Interviewer: The target is the bacterial iron transport protein FeoA: MSENHSVDEATLSLDELPCNVKAVIAHVRGEGALQQKFLDMGFIPGVEIEKVRSAPLLDPIQVQVLGYYVSMRRQEAKMLEVRRVAP

The starting binder is this nanobody: QVQLQESGGGLVQAGESLRLSCAASGGTSSILAMGWFRQAPGKEREFVASINGRGTSTYAMDFVKGRFTISRDNSKNTLYLQMNSLKPEDTAVYYCAALARILRGGVPIPKLYWGQGTQVTVSS

The two are predicted to dock like this:
Amino acid sequence: MSENHSVDEATLSLDELPCNVKAVIAHVRGEGALQQKFLDMGFIPGVEIEKVRSAPLLDPIQVQVLGYYVSMRRQEAKMLEVRRVAP
Amino acid sequence: QVQLQESGGGLVQAGESLRLSCAASGGTSSILAMGWFRQAPGKEREFVASINGRGTSTYAMDFVKGRFTISRDNSKNTLYLQMNSLKPEDTAVYYCAALARILRGGVPIPKLYWGQGTQVTVSS
């Protein structure tokens, strides 16, 4: 654990993050192509994101990252650990 | 089009320090975040540390805690990684990355740009 960083009780998966709540990427789980896909889409630890309410189906979900929107499947969102931004 | 050029790698002894630099050019006003990754032989590329576009917030992995410091000089568009107390396990190619906002058909999307990497070798 380093310093400028995460509080475990605040860490949850992106799938679990409520809509319209800001959070910071803490960790991208997994290895290989899926992990690289998320990195290439801008999901880098330390980057702020927000889950945005999307279509009624709730899969895929929509995430706002640094001012633009990215869609992903809920199963993929489980691989992204996030930490809520303290009020 | 963002371009990244790393420098400062080399061969050092365990316990010594290195400072890596990454000069950014081309569309640098669109950079939203920058970071360092590394790839050791036989391993996948792994995240080391990141800093936001304003240079005010940093994030680093636990395995470098207290030893590596990321910083950015916005006037020079240069990202730094100060690596202290180096260990043989830190041996890797270190890559600079920049996350930028680009427009595709008028729609803003993220794009992650990579440098070519700089080798850091730490001998025991």

Where do they meet?

Designer: Every structure and binding effect here is a computational prediction, not a measurement. Residues are numbered sequentially along each chain, without an antibody scheme.

The nanobody covers the target's helical Leu39, Asp40 and Met41, the following stretch through Ile44 and Pro45, and nearby Leu66 and Tyr68. Its CDR3 supplies Leu99, Arg101, Pro110 and Leu112, and CDR1 adds Leu32. In CDR2, Ser50 and Tyr59 hydrogen-bond to the backbone of target Pro45 and Ala26, respectively. Framework Phe37 and Phe47 cover target Leu39, Ile44 and Pro45.

Interviewer: Is binding better after the binder replacements Ser50→Val, Tyr59→Ile and Pro108→Leu, or not?

Designer: Not. It's predicted to be far worse, with no reliable placement on the target. Valine and isoleucine lack the hydroxyls that bond to the target backbone, which may matter, but the replacements can't be judged separately. The starting design remains the current lead.

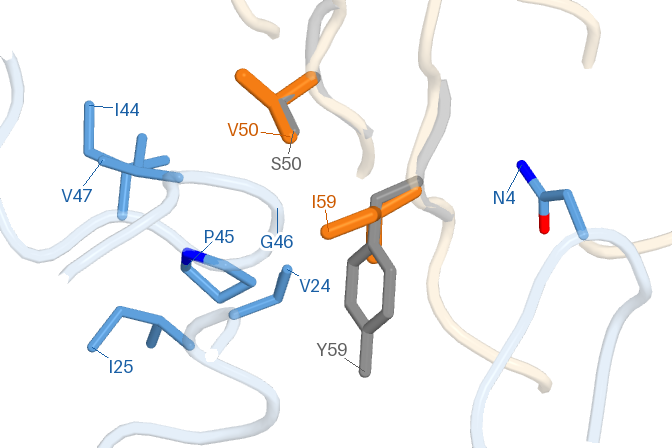
Tyr59→Ile and Ser50→Val laid onto the earlier pose near target Pro45 and Gly46, with old side chains gray, new ones orange and target residues blue. The close-ups each come from a single predicted structure, whose polar contacts are dashed; the discussion ignores those that don't recur across predictions.

Interviewer: Is Leu99→Phe harmful or helpful?

Designer: Very harmful, apparently: no convincing complex is predicted. The leucine rests against target Gly42 and Leu66. Phenylalanine is also hydrophobic, so the likely trouble is fitting its larger, rigid ring there.

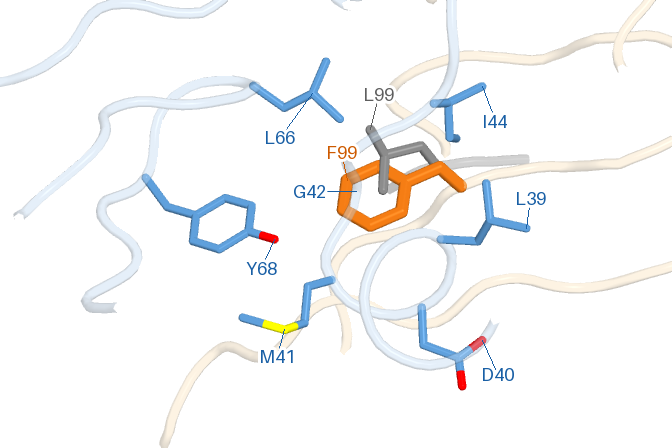
Leu99→Phe near target Gly42, Leu66 and Tyr68.

Interviewer: Is binding preserved in the Gly53→Ala, Arg101→Glu and Ile102→Val variant?

Designer: Yes, essentially preserved in the prediction. Glu101 gives up arginine's contact with target Tyr68, and binder Leu112 loses its packing against target Asp40. Positions 53 and 102 make no lasting contact before or after. The arginine seems dispensable, but the current lead stays.

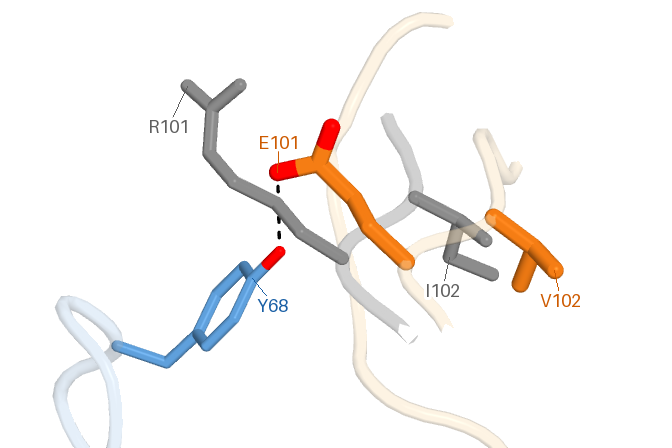
Arg101→Glu and Ile102→Val, shown with target Tyr68.

Interviewer: Is binding better after Arg101→Pro, or not?

Designer: Better, yes, as modelled. Proline keeps the contact with target Tyr68. Binder Pro110 gains target Val65 and Val70, while binder Leu99 trades target Leu66 for Val47. Proline restricts the backbone, so it may hold CDR3 in a shape that suits this hydrophobic surface. This becomes the current lead.

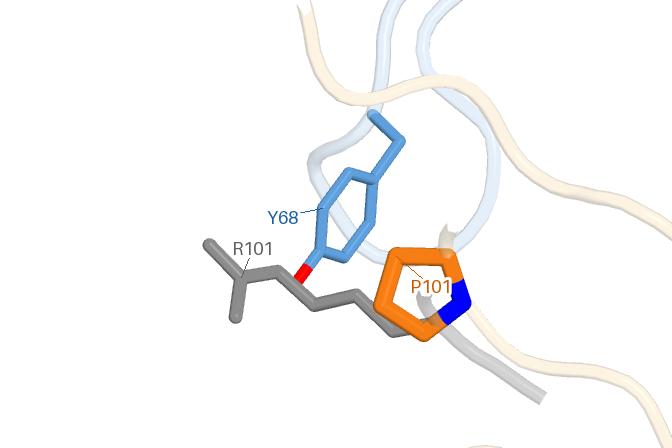
Arg101→Pro beside target Tyr68.

Interviewer: Is Ser50→Phe harmful or helpful?

Designer: Severely harmful, by the prediction, which finds no dependable binding arrangement. Serine's small side chain hydrogen-bonds to the backbone of target Pro45. Phenylalanine cannot make that bond and probably crowds the site.

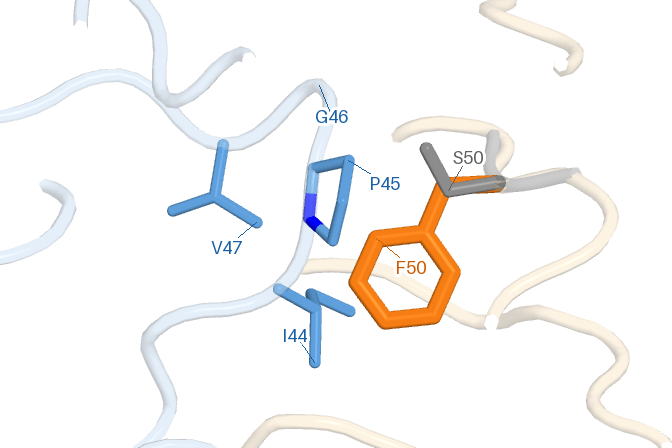
Ser50→Phe overlaid on the earlier pose near target Ile44, Pro45 and Gly46.

Interviewer: Is binding preserved with Ser50→Arg, Tyr59→Leu and Pro101→His?

Designer: No, predicted binding is greatly reduced, and the new contacts are uncertain. In the current lead, Tyr59 lies against target Pro45 and Gly46 and hydrogen-bonds to target Arg83. This variant removes that hydroxyl, the small serine and the proline's constraint together, and any of those could matter.

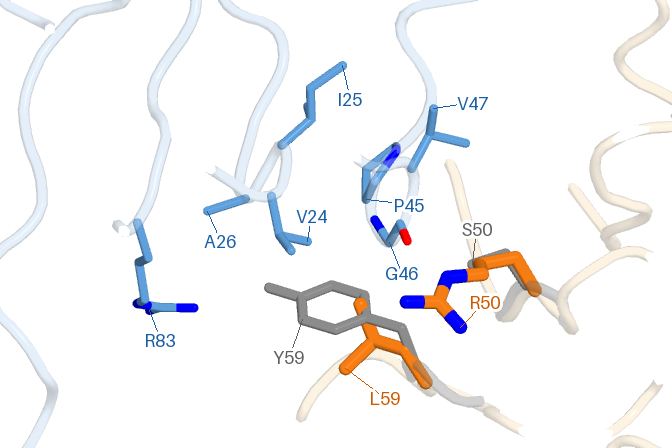
Tyr59→Leu and Ser50→Arg overlaid on the earlier pose near target Pro45, Gly46 and Arg83.

Interviewer: Is binding better after Pro110→Phe, or not?

Designer: Not. It's computed to be much worse, without a trustworthy pose. The proline nestles against target Val65, Tyr68 and Val70. Phenylalanine adds bulk and frees the backbone, and either could spoil that fit.

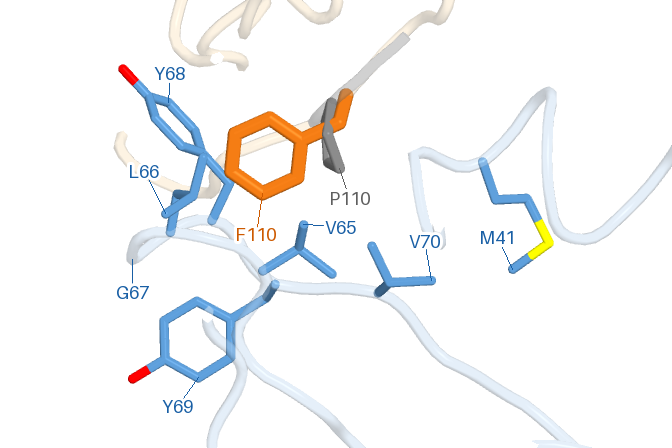
Pro110→Phe placed on the earlier pose near target Val65, Tyr68 and Val70.

Interviewer: Is Leu32→Ile harmful or helpful?

Designer: Harmful, apparently: predicted binding falls. Isoleucine still touches target Leu66 and Tyr68, but binder Leu99 loses target Val47, and binder Pro110 loses target Val65. Branching closer to the backbone may nudge the neighboring CDR3 out of place.

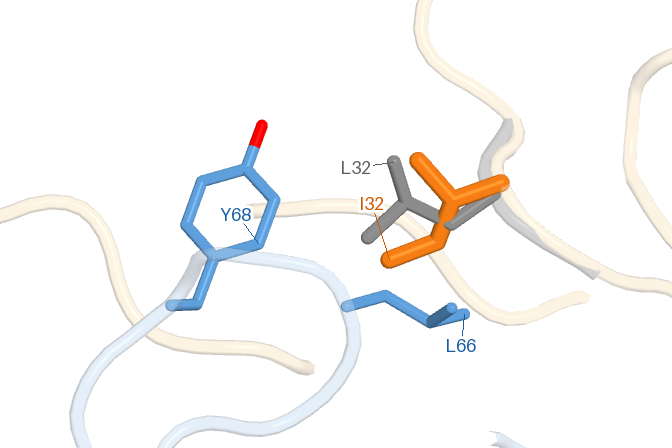
Leu32→Ile beside target Leu66 and Tyr68.

Interviewer: Is binding preserved in the Leu32→Val, Ala33→Met and Ser50→Trp variant?

Designer: No, it's predicted to drop sharply, leaving no clear interface. Valine shortens the side chain reaching target Leu66 and Tyr68, and methionine enlarges one that only grazes target Val47 and Leu66. Tryptophan replaces the serine bonded to target Pro45, echoing the phenylalanine variant there, though it can't be singled out.

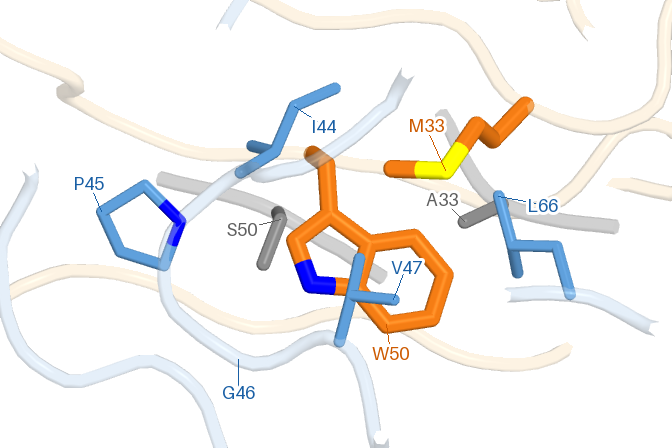
Ser50→Trp and Ala33→Met near target Pro45, Val47 and Leu66.

Interviewer: Is binding better after Leu32→Ile, Tyr59→Ser and Pro108→Leu, or not?

Designer: Not. It's expected to be far worse, and the binder's placement is uncertain. Ile32 is already unfavorable alone. Losing the tyrosine ring over target Pro45 and Gly46, and the proline against target Tyr68, may add to the cost.

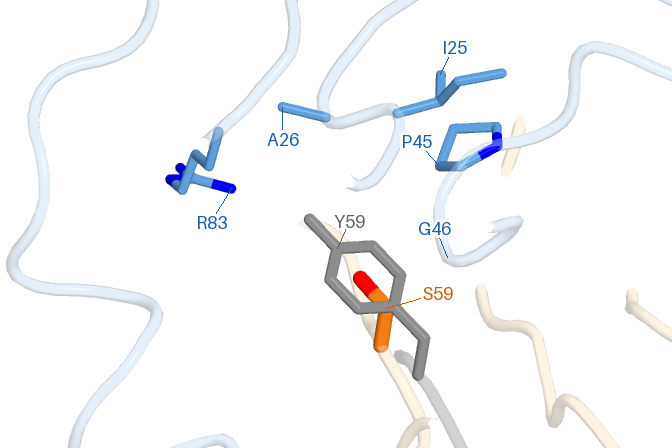
Tyr59→Ser near target Pro45, Gly46 and Arg83.

Interviewer: Are Ser50→Ala, Leu99→Lys and Pro110→Ile harmful or helpful?

Designer: Very harmful together, apparently, with no credible complex predicted. Alanine is small but cannot bond to target Pro45 as serine does. Lysine brings a charge to where leucine meets target Gly42 and Val47, and isoleucine replaces the ring against target Tyr68 and Val70. Each is a plausible cause.

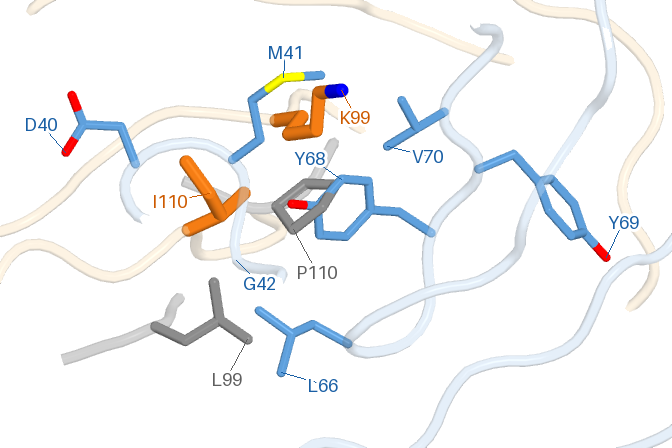
Pro110→Ile and Leu99→Lys near target Gly42, Tyr68 and Val70.

Interviewer: Is binding preserved with Tyr59→Gln, Leu99→Gln and Pro110→Val?

Designer: No, modelled binding is much reduced, and no new contacts can be trusted. The glutamines put polar amides where largely nonpolar side chains cover target Pro45 and Val47. Burying amides without hydrogen-bond partners is costly, which may contribute alongside the loss of the proline.

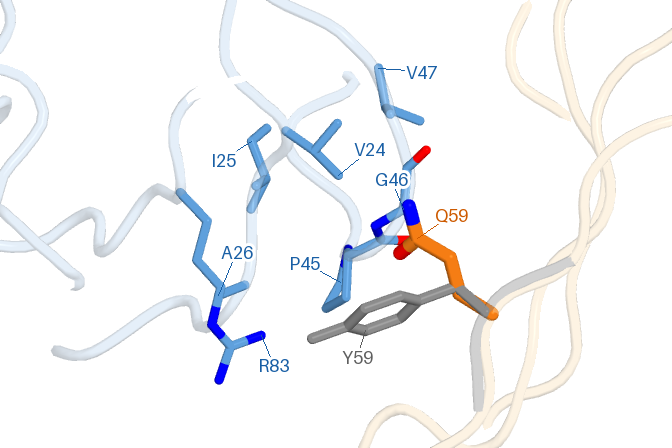
Tyr59→Gln overlaid on the earlier pose near target Ala26, Pro45 and Arg83.

Interviewer: Is binding better after Tyr59→Met, Pro101→Met and Leu112→Ile, or not?

Designer: Not. The prediction is far worse, with no well-defined pose. Flexible methionines replace rings resting on target Pro45 and Tyr68. Binder Leu112 touches target Leu39, Asp40 and Ile44, and its backbone hydrogen-bonds to that of Asp40. Isoleucine might disturb this arrangement, but its share is unknown.

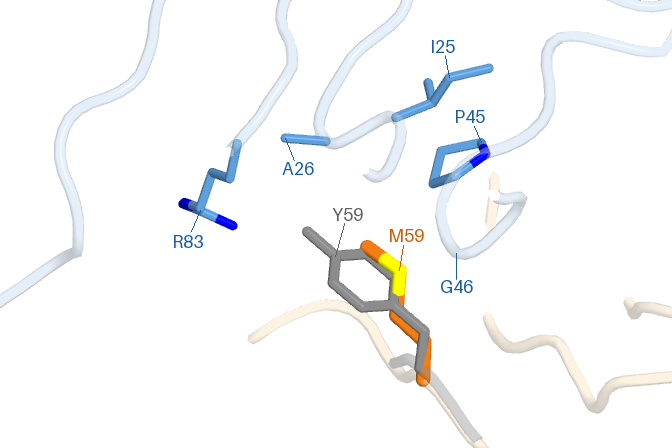
Tyr59→Met placed on the earlier pose near target Pro45, Gly46 and Arg83.

Interviewer: Are Leu32→Trp, Pro108→Ile and Lys111→Asn harmful or helpful?

Designer: Strongly harmful in the prediction, which can't place the binder reliably. Binder Leu32 and Pro108 both lean on target Tyr68, so larger side chains may crowd it. Lys111 only brushes target Asp40, though that doesn't rule out an effect of its replacement.

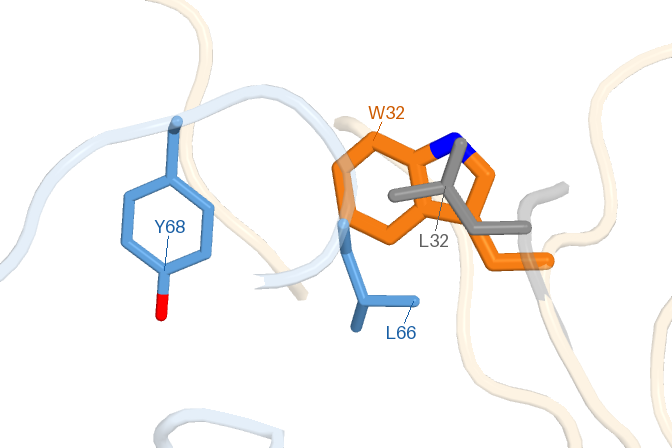
Leu32→Trp beside target Leu66 and Tyr68.

Interviewer: Is binding preserved in the Tyr59→Leu, Pro108→Ser and Leu112→Ile variant?

Designer: No, it's computed to be greatly reduced, with the interface unresolved. Leucine cannot keep tyrosine's bond to target Arg83, serine offers target Tyr68 less nonpolar surface, and isoleucine changes the shape facing target Leu39 and Ile44. Their effects can't be separated.

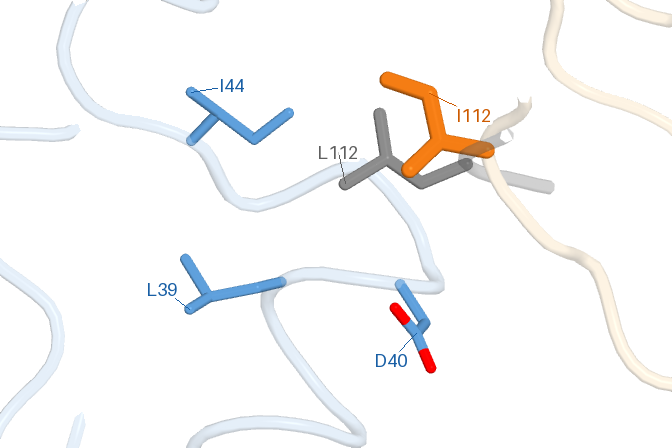
Leu112→Ile near target Leu39, Asp40 and Ile44.

Interviewer: Is binding better after Arg54→Ala, Tyr59→Trp and Ala100→Val, or not?

Designer: Better, yes, according to the prediction. Trp59 gives up the bond to target Arg83 but keeps Pro45 and Gly46, and spreads onto target Asn4, Val7, Val24 and Ala26. Elsewhere, binder Glu44 gains contact with target Glu31, and binder Leu99 loses target Val47.

The broader ring plausibly helps by covering more nonpolar surface. Positions 54 and 100 have no persistent contact before or after, but could act through loop shape or charge. All three replacements enter the current lead.

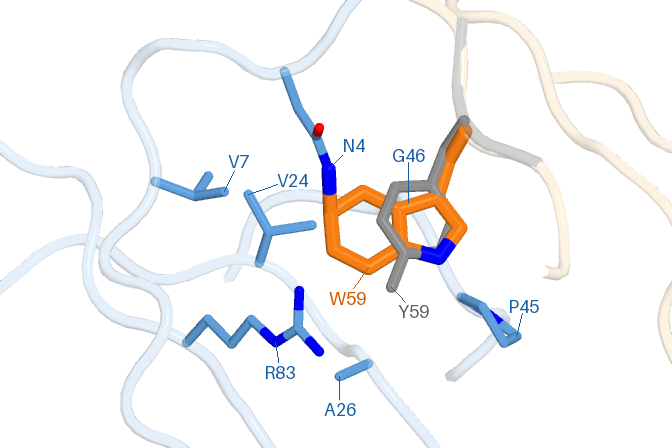
Tyr59→Trp among target Asn4, Val7, Val24, Ala26, Pro45 and Gly46.

Interviewer: Are Gly53→Ala, Thr56→Asp and Leu112→Thr harmful or helpful?

Designer: Helpful, apparently: predicted binding improves. Thr112 gives up leucine's packing against target Leu39 and Ile44 and instead hydrogen-bonds to the backbone of target Leu39 and Gly42. Its packing and backbone bond with target Asp40 remain. Binder Trp114 now covers target Leu39, and binder Leu99 regains target Val47.

A small hydroxyl side chain seems suited to the exposed backbone where this helix ends. Positions 53 and 56 still make no regular contact, though they may contribute indirectly. The current lead takes all three.

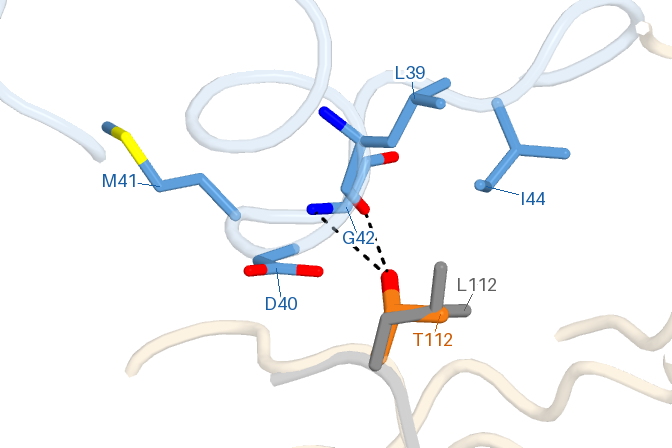
Leu112→Thr beside target Leu39, Asp40 and Gly42.

Interviewer: Is binding preserved with Trp59→Leu, Pro110→Tyr and Lys111→Tyr?

Designer: No, it's predicted to fall steeply, with no convincing pose. Leucine probably can't span target Val24, Ala26 and Pro45 as tryptophan does. Tyrosine at 110 resembles the unfavorable phenylalanine there, and the other tyrosine adds bulk where lysine just skims target Asp40.

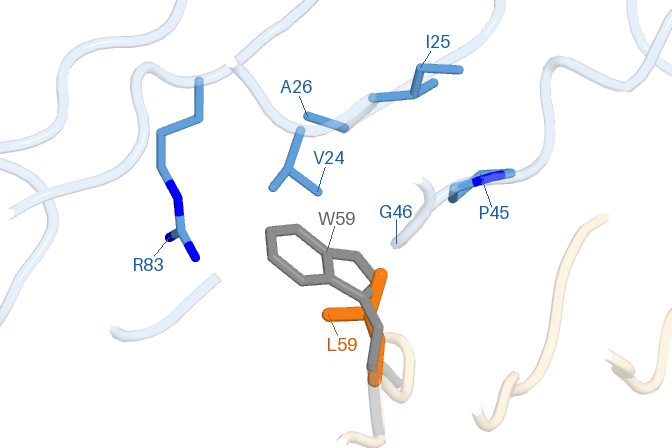
Trp59→Leu overlaid on the earlier pose near target Val24, Ala26 and Pro45.

Interviewer: Is binding better after Ala53→Gly, Trp59→Tyr and Thr112→Leu, or not?

Designer: Not. Restoring these starting residues is predicted to make it worse. Tyr59 keeps target Pro45 and Gly46 but loses Val24 and Ala26. Leu112 returns to target Leu39 and Ile44 without threonine's hydrogen bonds, and binder Leu99 loses target Val47. That supports the case for tryptophan and threonine without isolating either, and the current lead stands.

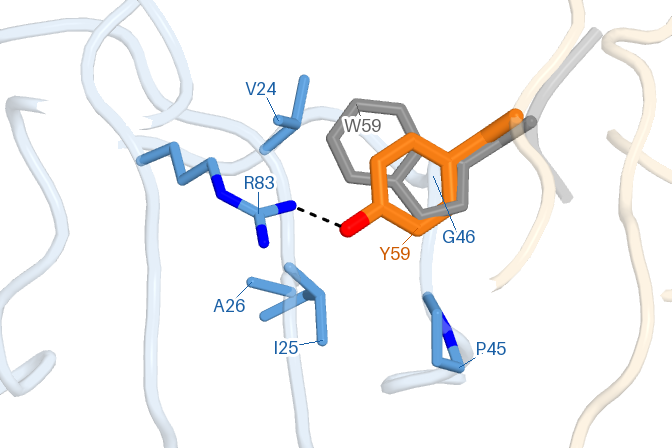
Trp59→Tyr near target Val24, Ala26, Pro45 and Gly46.

Interviewer: Which design comes out best overall?

Designer: This one: QVQLQESGGGLVQAGESLRLSCAASGGTSSILAMGWFRQAPGKEREFVASINAAGDSTWAMDFVKGRFTISRDNSKNTLYLQMNSLKPEDTAVYYCAALVPILRGGVPIPKTYWGQGTQVTVSS

It carries Gly53→Ala, Arg54→Ala, Thr56→Asp, Tyr59→Trp, Ala100→Val, Arg101→Pro and Leu112→Thr. It is predicted to bind far better than the start, with a confidently modelled interface.

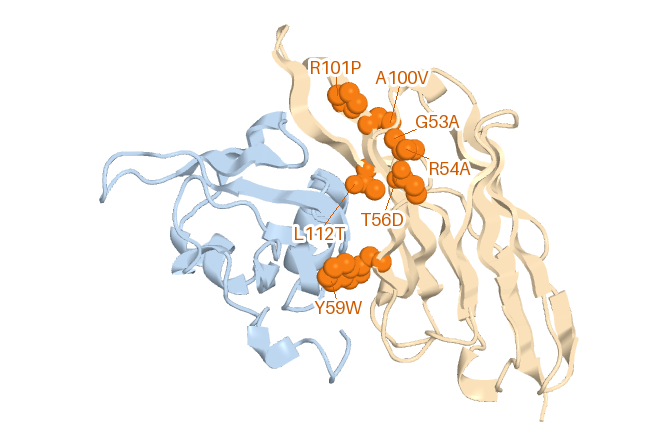
The final complex, with the target pale blue, the binder pale orange and side chains that differ from the start as orange spheres.

Interviewer: So what does FeoA want from a binder?

Designer: The predictions favor closely fitted nonpolar side chains, with small hydroxyls where the target's backbone is accessible. That means tryptophan at 59 across target Val24, Ala26, Pro45 and Gly46, and prolines at 101, 108 and 110 around target Tyr68. Leucine suits position 32, against target Leu66 and Tyr68, and position 99, against target Gly42 and Val47. Binder Ser50 bonds to the backbone of target Pro45, and binder Thr112 to that of target Leu39 and Gly42. Framework Phe37, Phe47 and Trp114 complete the surface, though no variant tests them.

The predictions disfavor phenylalanine at binder positions 50, 99 and 110, and even isoleucine at 32. Every variant with a nonaromatic residue at 59 also fares badly, although the evidence there, as at 108 and 112, comes only from combined replacements. They favor keeping the broad ring at 59 and both hydroxyls, and avoiding extra bulk where small side chains already fit.